# Substitutions in an antibody Fv against a bacterial CPCC domain protein

The target is a cysteine-rich CPCC domain-containing protein from bacteria.

Target sequence: MMKKGEYLCPCCMNYSLSTEREYEVCSICGWEDDPVQFDDPDFYGGANQMSLNDARKCFEKYTNINCKKIKA

Starting Fv, with its heavy chain (HC) and light chain (LC) each numbered sequentially: VH: QVQLVQSGAEVKKPGSSVKVSCKASGGTFSYWVISWVRQAPGQGLEYLGWIVLRHGKTKYNEKFKGRVTITADKSTSTAYMELSSLRSEDTAVYYCARLEWYYPKEEDPEDYWGQGTMVTVSS VL: DVVMTQSPLSLPVTLGQPASISCRSSQSLVTSKGNTYFYWFQQRPGQSPRRLIYKNSNRDSGVPDRFSGSGSGTDFTLKISRVEAEDVGVYYCMQALRFPPTFGQGTKLEIK

A model of the two together, with the target as the first chain:
Amino acid sequence: MMKKGEYLCPCCMNYSLSTEREYEVCSICGWEDDPVQFDDPDFYGGANQMSLNDARKCFEKYTNINCKKIKA
Amino acid sequence: QVQLVQSGAEVKKPGSSVKVSCKASGGTFSYWVISWVRQAPGQGLEYLGWIVLRHGKTKYNEKFKGRVTITADKSTSTAYMELSSLRSEDTAVYYCARLEWYYPKEEDPEDYWGQGTMVTVSS
Amino acid sequence: DVVMTQSPLSLPVTLGQPASISCRSSQSLVTSKGNTYFYWFQQRPGQSPRRLIYKNSNRDSGVPDRFSGSGSGTDFTLKISRVEAEDVGVYYCMQALRFPPTFGQGTKLEIK
Repeated sequence: MMKKGEYLCPCCMNYSLSTEREYEVCSICGWEDDPVQFDDPDFYGGANQMSLNDARKCFEKYTNINCKKIKA
Repeated sequence: QVQLVQSGAEVKKPGSSVKVSCKASGGTFSYWVISWVRQAPGQGLEYLGWIVLRHGKTKYNEKFKGRVTITADKSTSTAYMELSSLRSEDTAVYYCARLEWYYPKEEDPEDYWGQGTMVTVSS
Repeated sequence: DVVMTQSPLSLPVTLGQPASISCRSSQSLVTSKGNTYFYWFQQRPGQSPRRLIYKNSNRDSGVPDRFSGSGSGTDFTLKISRVEAEDVGVYYCMQALRFPPTFGQGTKLEIK
């Protein structure tokens, strides 16, 4: 199965990114790949409305499109 | 040497808008995040938002969302902050700054501040 | 927003004597990676702010070693071991863990 991109989205773990740490928005879950949030998953001050760890938990728990905490 | 140089002081009427520029010079700025911070006379510091010069991505303090717009022209390495629907309490010195908190960024990550732009809102 | 509370707000100090400024945050500023997103800034009269301490305890380049920062997840202290005339100004703490970054009220240091 061919990858869509070379890099994993750190939130949803799909190969949806063409770069890493460059503020690219994942086309699947909407996570913005902020370099500080990439390096420190508990950082809240980046481009997203929540930390990466919170976004991961939200995506795991709800598994639906209504996980509003990770959408900008 | 690296500098952030801001546009000059402005006097504005309530209800109007102001646009302050912040030009980065003397270095390479592709990954720079430019922050905007203001300081009312005799008061402390208040964060407005940031922009990534390379990508144009922004984030705004909700207190100012709807009134503040931050943009960039990467061909000139210049960030802009526009504040609309001005009120007297918007009278302040407006600073642009590069505030480094990226980890694991380079050793000796210095901050850089513009000289400040006084915006006076009076009727 | 994270509230940052400084103490004291006014700090008259005799030249050559030590000074200490406290800052308390309403939330912990430490992540599981061990990063503390807490900062100290100095603003001399008529000048732009300048960062002195990043991530709790690290001095910026060119900051004299008489300045030191320390603290834990919510309680932080800036110390000046021996105050000099050039240290006059207002000192601000700041957190950057949560957006928006927020500042303390400032501590005005004066020579008495």

All structures and outcomes described here are computed predictions for the binding interface, not measurements.

Step 1. LC Arg98Tyr replaces an arginine in CDR-L3 that rests against target Tyr44. Predicted binding with this substitution improves, and the variant becomes the current lead. The new tyrosine lies against the same target residue, so the likely difference is the quality of the contact. One aromatic ring can offer another a broad surface, and tyrosine has less flexibility to give up than arginine.

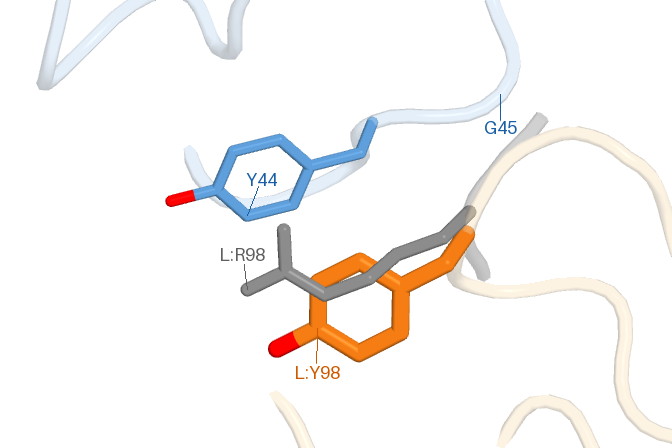
LC Arg98Tyr beside target Tyr44 and Gly45, with the old side chain in gray, the new one in orange and the target residues in blue. The close-ups each come from a single predicted structure, whose polar contacts are dashed; the discussion ignores those that don't recur across predictions.

Step 2. HC Tyr31Val shrinks a CDR-H1 residue that only grazes target Glu22 in the current lead. The variant is expected to bind about as well as the lead, and it is not kept. Valine grazes the same glutamate, while HC Trp101 picks up a contact with target Phe43. The ring at HC position 31 seems to contribute little that would be missed.

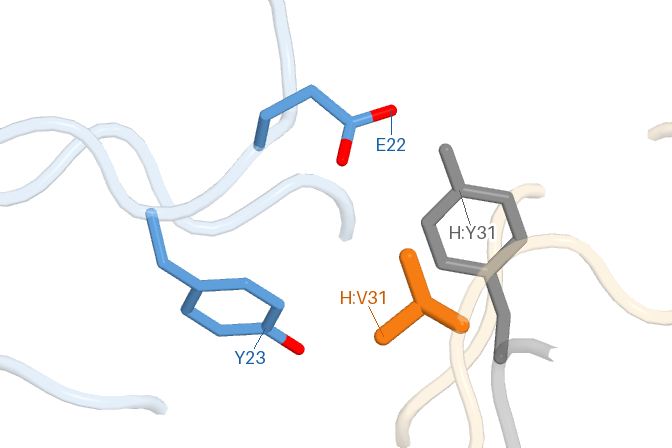
HC Tyr31Val with target Glu22 and Tyr23.

Step 3. HC Lys59Gln, HC Lys105Asp, LC Lys33His and LC Tyr98Thr are made together. HC Lys59, in CDR-H2, hydrogen bonds to the target backbone at Tyr44, Gly46 and Asn48, and HC Lys105, in CDR-H3, sits near the like charge of target Arg21. LC Lys33, in CDR-L1, bonds to the backbone of target Asp39 and lies along Asp40 and Pro41, while LC Tyr98 meets target Tyr44. The predicted effect on binding is strongly unfavorable, and the lead stands. The complex cannot be modelled reliably, so there are no new contacts to read. Losing the lysines' backbone bonds and the tyrosine ring is a plausible cause, but the effects cannot be separated.

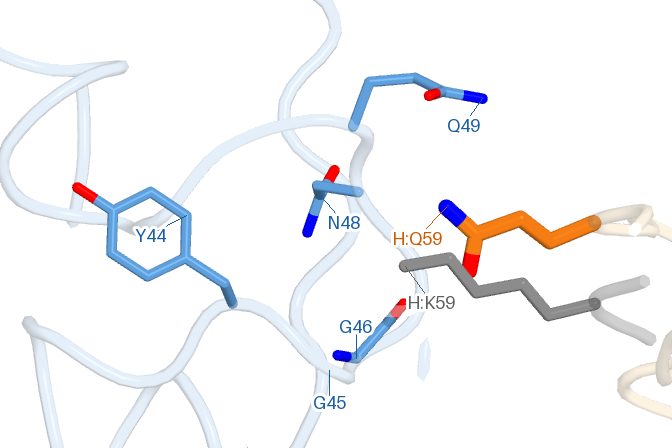
HC Lys59Gln with target Tyr44, Gly45, Gly46, Asn48 and Gln49.

Step 4. HC His55Val removes a CDR-H2 histidine that hydrogen bonds to target Glu22 and presses against both Glu22 and Tyr23. Computed binding holds, and the lead is unchanged. Valine keeps the contact with target Tyr23 but loses the glutamate. The hydrogen bond may be worth little on balance, as often happens when water can satisfy the same polar groups.

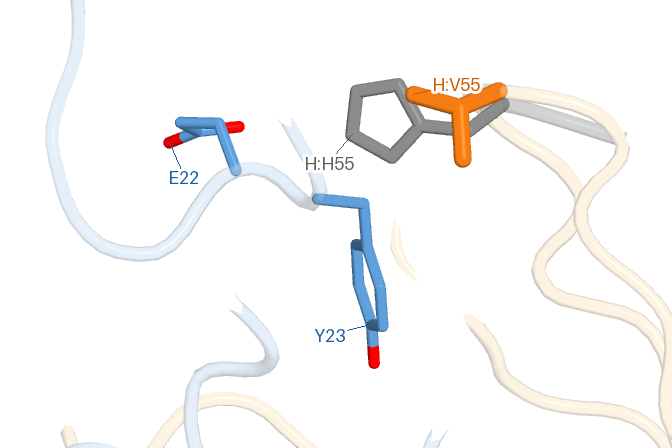
HC His55Val with target Glu22 and Tyr23.

Step 5. LC Ala96Tyr puts a large ring in place of a CDR-L3 alanine that just reaches target Phe43. The variant is predicted to bind about as well as the current lead, so the alanine stays. The tyrosine settles against target Phe43 and Gly45 and hydrogen bonds to the backbone of that glycine. These added contacts bring no clear gain, perhaps because the cost of fitting the ring and stripping water from its hydroxyl offsets them.

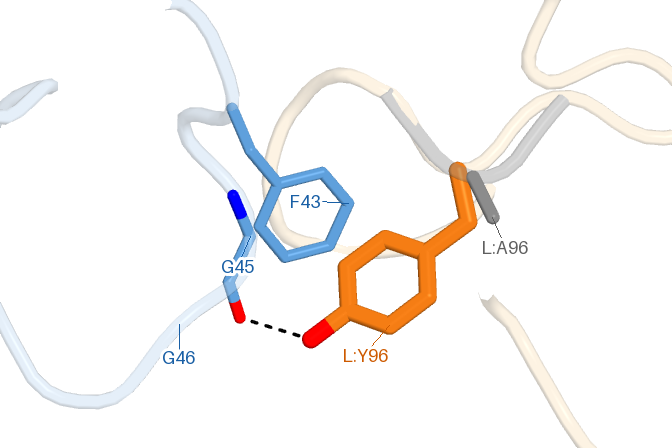
LC Ala96Tyr with target Phe43, Gly45 and Gly46.

Step 6. This step combines HC His55Lys, HC Tyr103Phe, LC Leu97Lys and LC Tyr98Gln. HC His55 engages target Glu22 and Tyr23, and HC Tyr103, in CDR-H3, brushes target Val36. In CDR-L3, LC Leu97 leans on target Phe43 and forms backbone hydrogen bonds with Tyr44 and Gly45, while LC Tyr98 rests on target Tyr44. The set is computed to be unfavorable for binding and is dropped. HC Lys55 forms a salt bridge with target Glu22, and HC Phe103 and LC Gln98 keep their predecessors' partners. LC Lys97 retains the backbone bonds but shifts from target Phe43 to Tyr44. Elsewhere, HC Trp101 reaches target Phe43, and LC Ser32 loses its backbone bond to target Asp42. Trading hydrophobic surface for polar groups in CDR-L3 may outweigh the new salt bridge.

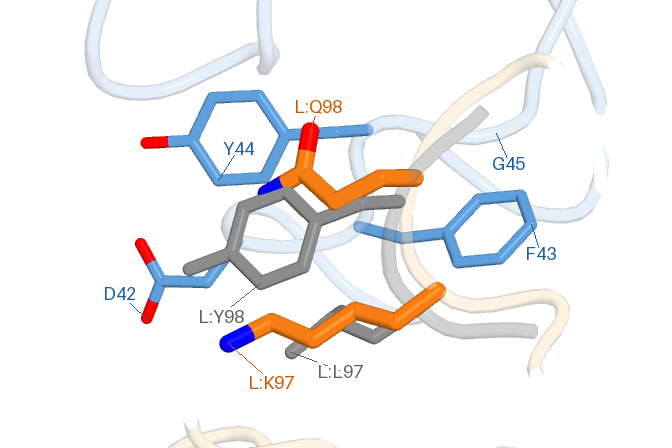
LC Leu97Lys and LC Tyr98Gln with target Asp42, Phe43, Tyr44 and Gly45.

Step 7. HC Trp50Gln and HC Lys59Ser in CDR-H2 accompany HC Pro104Phe and HC Lys105Asp in CDR-H3. HC Trp50 covers target Gly46 and Ala47, and HC Lys59 bonds to the backbone of the same loop. HC Pro104 has no consistent partner in the lead, and HC Lys105 lies near target Arg21. Predicted binding worsens sharply, and none of the substitutions is kept. No trustworthy arrangement of the complex emerges. A glycine-rich loop offers mostly backbone, so removing both a flat ring and a long hydrogen bond donor could undo the hold on it, although the CDR-H3 changes may also contribute.

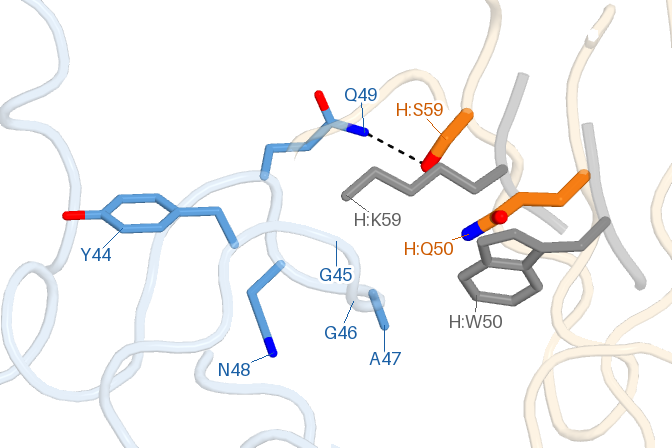
HC Lys59Ser and HC Trp50Gln with the target stretch from Tyr44 to Gln49.

Step 8. The substitutions are HC Val52Tyr, LC Ser32Phe, LC Tyr37Arg and LC Phe99Leu. HC Val52, in CDR-H2, sits against target Tyr23. In CDR-L1, LC Ser32 hydrogen bonds to target Asp42, and LC Tyr37 bonds to target Asp40 while touching Phe43. LC Phe99, in CDR-L3, skims target Tyr44 and Gly45. The variant is expected to bind far less tightly than the current lead and is set aside. Its placement on the target is too uncertain to interpret. Large rings may crowd sites that held small residues, and arginine may be a poor stand-in for the tyrosine, but no single change can be blamed.

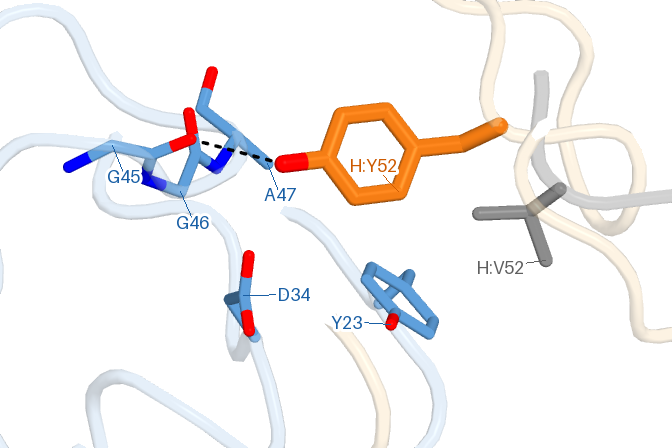
HC Val52Tyr with target Tyr23, Asp34, Gly45, Gly46 and Ala47.

Step 9. LC Thr31Arg lengthens a CDR-L1 residue that hydrogen bonds to target Asp40 and nestles against Asp40 and Asp42. The prediction for binding is strongly unfavorable, so the threonine stays. Arginine still touches target Asp42, but it leaves Asp40 and instead contacts and hydrogen bonds to Tyr44. LC Lys33 also loses its contact with target Asp40, while LC Leu97 gains one with target Tyr44. A positive charge looks attractive beside aspartates, yet this site appears to depend more on a short side chain that places its hydrogen bond precisely.

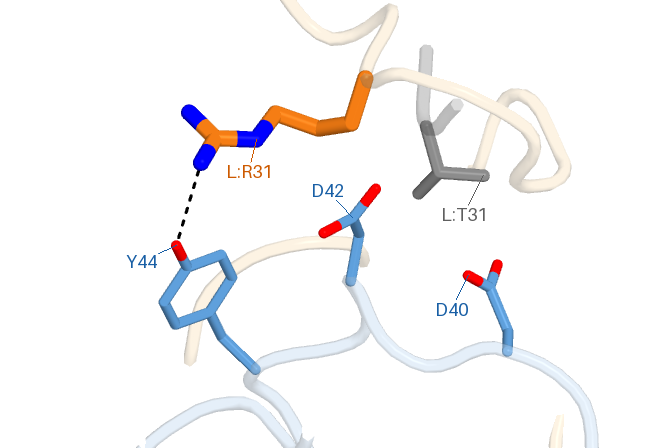
LC Thr31Arg with target Asp40, Asp42 and Tyr44.

Step 10. HC Val52Asp, HC Trp101Phe, HC Lys105Tyr and LC Tyr98Gln are introduced together. In the lead, HC Val52 contacts target Tyr23, HC Trp101 in CDR-H3 grazes target Val36, HC Lys105 is near target Arg21, and LC Tyr98 lies on target Tyr44. Modelled binding worsens greatly, and the lead is retained. HC Asp52 hydrogen bonds to target Tyr23, HC Phe101 has no stable partner, HC Tyr105 brushes target Arg21 and Asp39, and LC Gln98 stays on target Tyr44. HC Trp50 and HC Lys57 both lose contact with target Ala47. A charge at a formerly hydrophobic contact may unsettle CDR-H2, and the lost ring at LC position 98 may add to the cost.

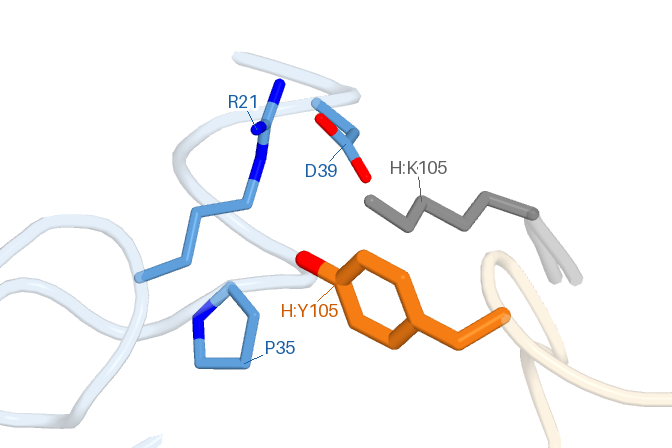
HC Lys105Tyr with target Arg21, Pro35 and Asp39.

Step 11. HC Tyr102Trp enlarges a CDR-H3 ring that rests on target Val36. The variant is predicted to bind about as well as the current lead and is not adopted. Despite its size, tryptophan makes only glancing contact with that valine. The extra ring surface apparently finds nothing useful to cover.

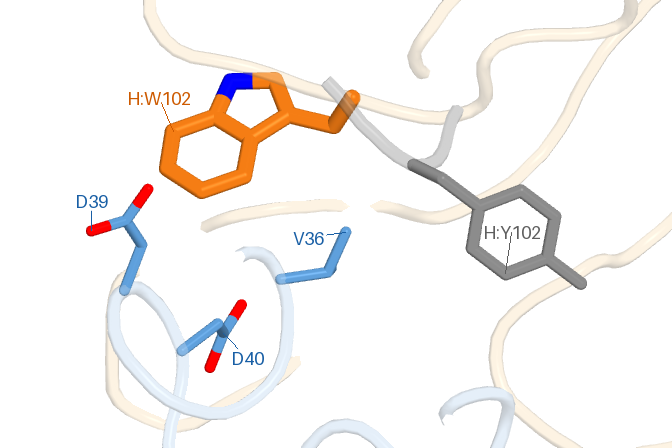
HC Tyr102Trp with target Val36, Asp39 and Asp40, the old binder superimposed on the new pose.

Step 12. LC Tyr98Gln is now made alone, removing the ring that meets target Tyr44. Its computed effect on binding is unfavorable, and the tyrosine remains. Glutamine still touches target Tyr44, and HC Lys59 gains a contact with target Gly46. Arginine and glutamine both reach the same partner as tyrosine and both fare worse, which suggests a preference for an aromatic surface. This substitution could account for some of the loss in steps 6 and 10.

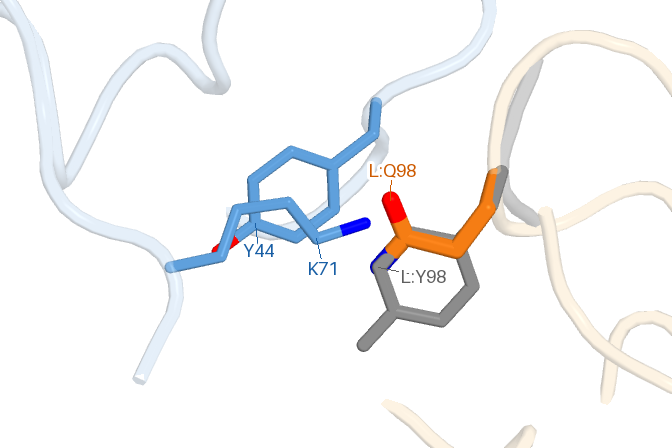
LC Tyr98Gln with target Tyr44 and Lys71.

Step 13. HC Tyr103Gln replaces a CDR-H3 tyrosine that only brushes target Val36. Predicted binding improves, and this variant, which also carries LC Tyr98, becomes the current lead. Glutamine makes the same marginal contact, but its neighbors gain new ones: HC Tyr102 with target Gly45, HC Pro104 with target Pro35, and HC Lys105 with target Asp39. The benefit is probably indirect, with the loop settling more closely once a bulky, little-used ring is gone.

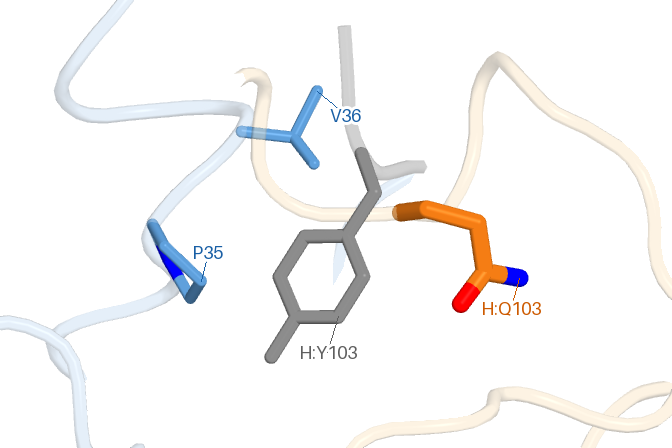
HC Tyr103Gln with target Pro35 and Val36.

Step 14. LC Asn56Gly removes a CDR-L2 side chain that has no lasting contact with the target. The variant is expected to bind about as well as the current lead, which stays in place. Glycine finds no partner either, consistent with a position outside the interface.

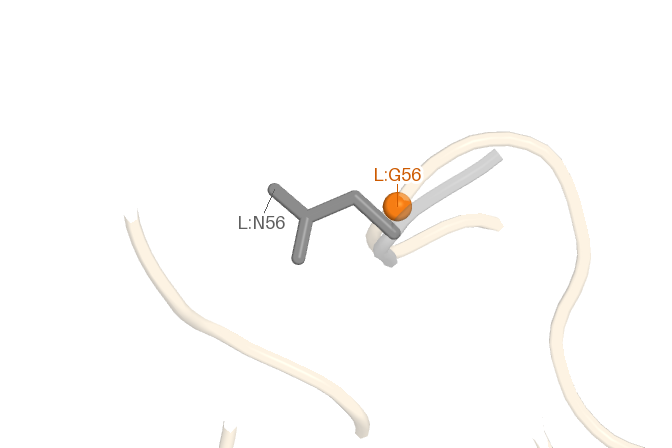
LC Asn56Gly, with no target residue near enough to be drawn.

Step 15. HC Tyr31Lys changes the CDR-H1 tyrosine, which in the current lead touches and hydrogen bonds to target Glu22. The prediction is no appreciable effect on binding, and the substitution is not kept. Lysine makes no steady contact, despite having a charge that complements the glutamate. Together with the valine of step 2, this suggests a tolerant position at the rim of the interface.

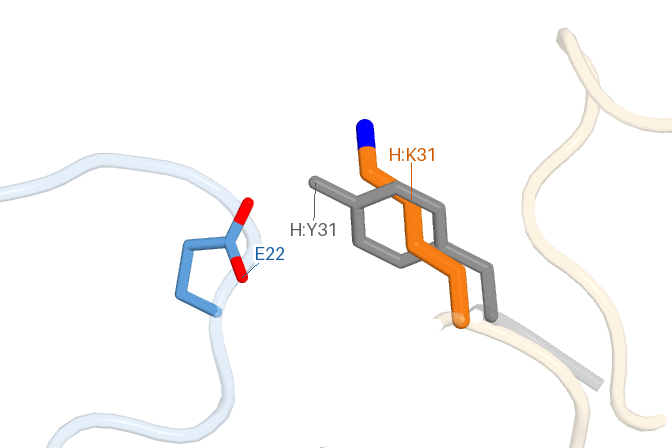
HC Tyr31Lys with target Glu22.

Step 16. This step joins HC His55Phe, HC Lys105Arg, LC Phe38Leu and LC Tyr98Gln. HC His55 hydrogen bonds to target Glu22 and touches Tyr23, and HC Lys105 lies against target Asp39. LC Phe38, in CDR-L1, has no regular target contact, and LC Tyr98 meets target Tyr44. Computed binding worsens, so the lead stands. HC Phe55 keeps the packing without the hydrogen bonds, HC Arg105 keeps target Asp39 but approaches the like charge of target Arg21, and LC Gln98 remains on target Tyr44. LC Leu38 stays clear of the target. HC Trp101 gains contact with target Phe43, while HC Arg54 loses its salt bridge to target Glu22 and LC Leu97 its packing with target Tyr44. Step 12 makes LC Tyr98Gln a likely contributor, and the less favorable charge pairing may be another.

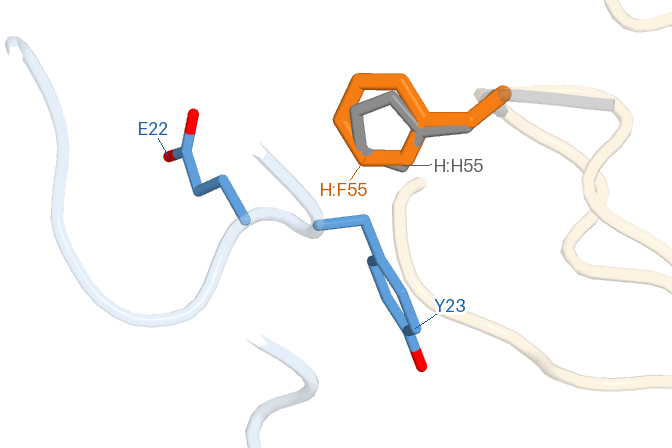
HC His55Phe with target Glu22 and Tyr23.

Step 17. LC Ala96Val adds a branch to the CDR-L3 alanine at the edge of target Phe43. The variant is predicted to bind less tightly than the current lead and is discarded. Valine only skims target Phe43 and Gly45, and LC Leu97 gains a backbone bond to that glycine. However, HC Trp50 loses its hydrogen bond to target Gly45, HC Tyr102 loses contact with the same residue, and HC Lys105 leaves target Asp39. Size alone is an unlikely explanation, since tyrosine is tolerated in the earlier lead of step 5. Branching close to the backbone may instead disturb how the two chains meet around the target loop.

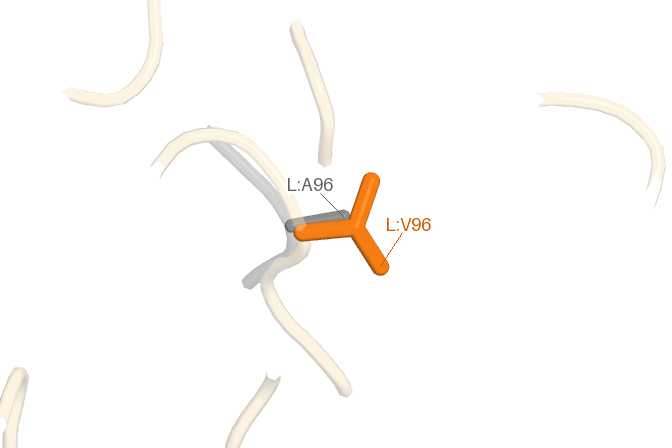
LC Ala96Val, with no target residue close enough to be drawn.

Step 18. HC Leu53Ile, HC Lys105Phe, LC Ser32Gly and LC Asn56Gly are made together. HC Leu53, in CDR-H2, and LC Asn56 have no consistent target partners. HC Lys105 rests on target Asp39, and LC Ser32 bonds to target Asp42 through both backbone and side chain. The predicted effect on binding is favorable, and the variant becomes the current lead. HC Phe105 lies against target Tyr23, LC Gly32 keeps the backbone bond, and HC Ile53 and LC Gly56 remain without partners. HC Trp101 gains contacts with target Phe43 and Gly45, while HC Tyr102 leaves that glycine and hydrogen bonds to target Tyr23. HC Glu106 loses a salt bridge with target Arg21 but also escapes the like charge of target Asp39. A repacking of CDR-H3 around the new ring is a reasonable explanation, although only LC Asn56Gly has been tried alone, without clear effect, so the gain belongs to the set.

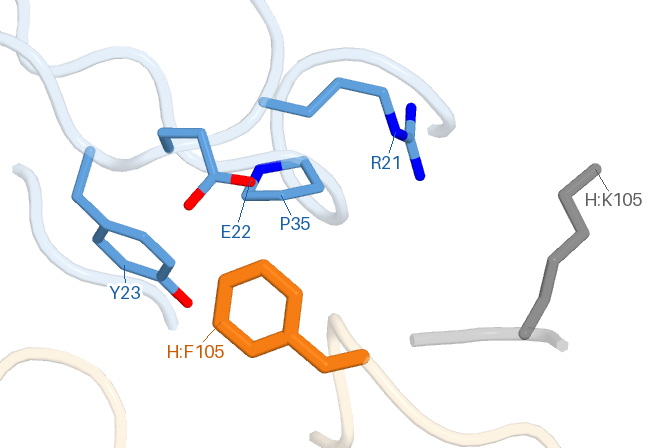
HC Lys105Phe with target Arg21, Glu22, Tyr23 and Pro35, the old binder superimposed on the new pose.

The lead from step 18 is the best design overall, with a confidently modelled interface and far better predicted binding than the start. It carries HC Leu53Ile, HC Tyr103Gln, HC Lys105Phe, LC Ser32Gly, LC Asn56Gly and LC Arg98Tyr.

Final sequence: VH: QVQLVQSGAEVKKPGSSVKVSCKASGGTFSYWVISWVRQAPGQGLEYLGWIVIRHGKTKYNEKFKGRVTITADKSTSTAYMELSSLRSEDTAVYYCARLEWYQPFEEDPEDYWGQGTMVTVSS VL: DVVMTQSPLSLPVTLGQPASISCRSSQSLVTGKGNTYFYWFQQRPGQSPRRLIYKGSNRDSGVPDRFSGSGSGTDFTLKISRVEAEDVGVYYCMQALYFPPTFGQGTKLEIK

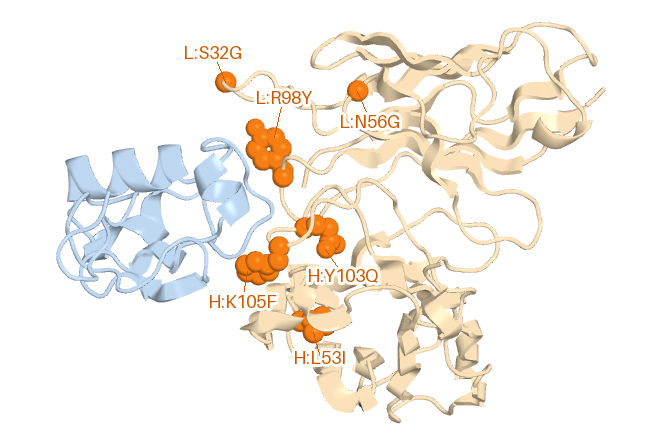
The whole final complex, with the target in pale blue, the binder in pale orange and the side chains that differ from the start as orange spheres.

The predictions favor a binder that grips the target loop from Asp40 to Asn48 with both chains. At its acidic end, target Asp40 takes hydrogen bonds from the neutral side chains of LC Thr31, LC Asn35 and LC Tyr37, while target Asp42 bonds to the backbone of a small residue at LC position 32. In the middle, LC Leu97 and HC Trp101 cover target Phe43, and target Tyr44 is best served by an aromatic ring at LC position 98, the most directly supported preference. The glycine-rich end is held by the flat ring of HC Trp50 and the backbone bonds of HC Lys59, though neither is varied alone.

A second patch centers on target Tyr23, where the favored design places the hydrophobic HC Val52, HC Pro104 and HC Phe105, along with a hydrogen bond from HC Tyr102. Salt bridges from HC Arg54 to target Glu22 and from HC Lys57 to target Glu32 flank it. Glutamine is preferred to tyrosine at HC position 103, whereas HC positions 31 and 55 and LC position 56 tolerate the single substitutions tried.

The predictions argue against arginine at LC position 31, valine at LC position 96 and flexible polar residues at LC position 98. Less certainly, because the evidence comes from combined substitutions, they also discourage replacing HC Trp50, HC Lys59 or LC Tyr37, and putting charge or bulk at HC position 52. Although this target surface is acidic, the predictions favor close fit and well-placed hydrogen bonds over added positive charge.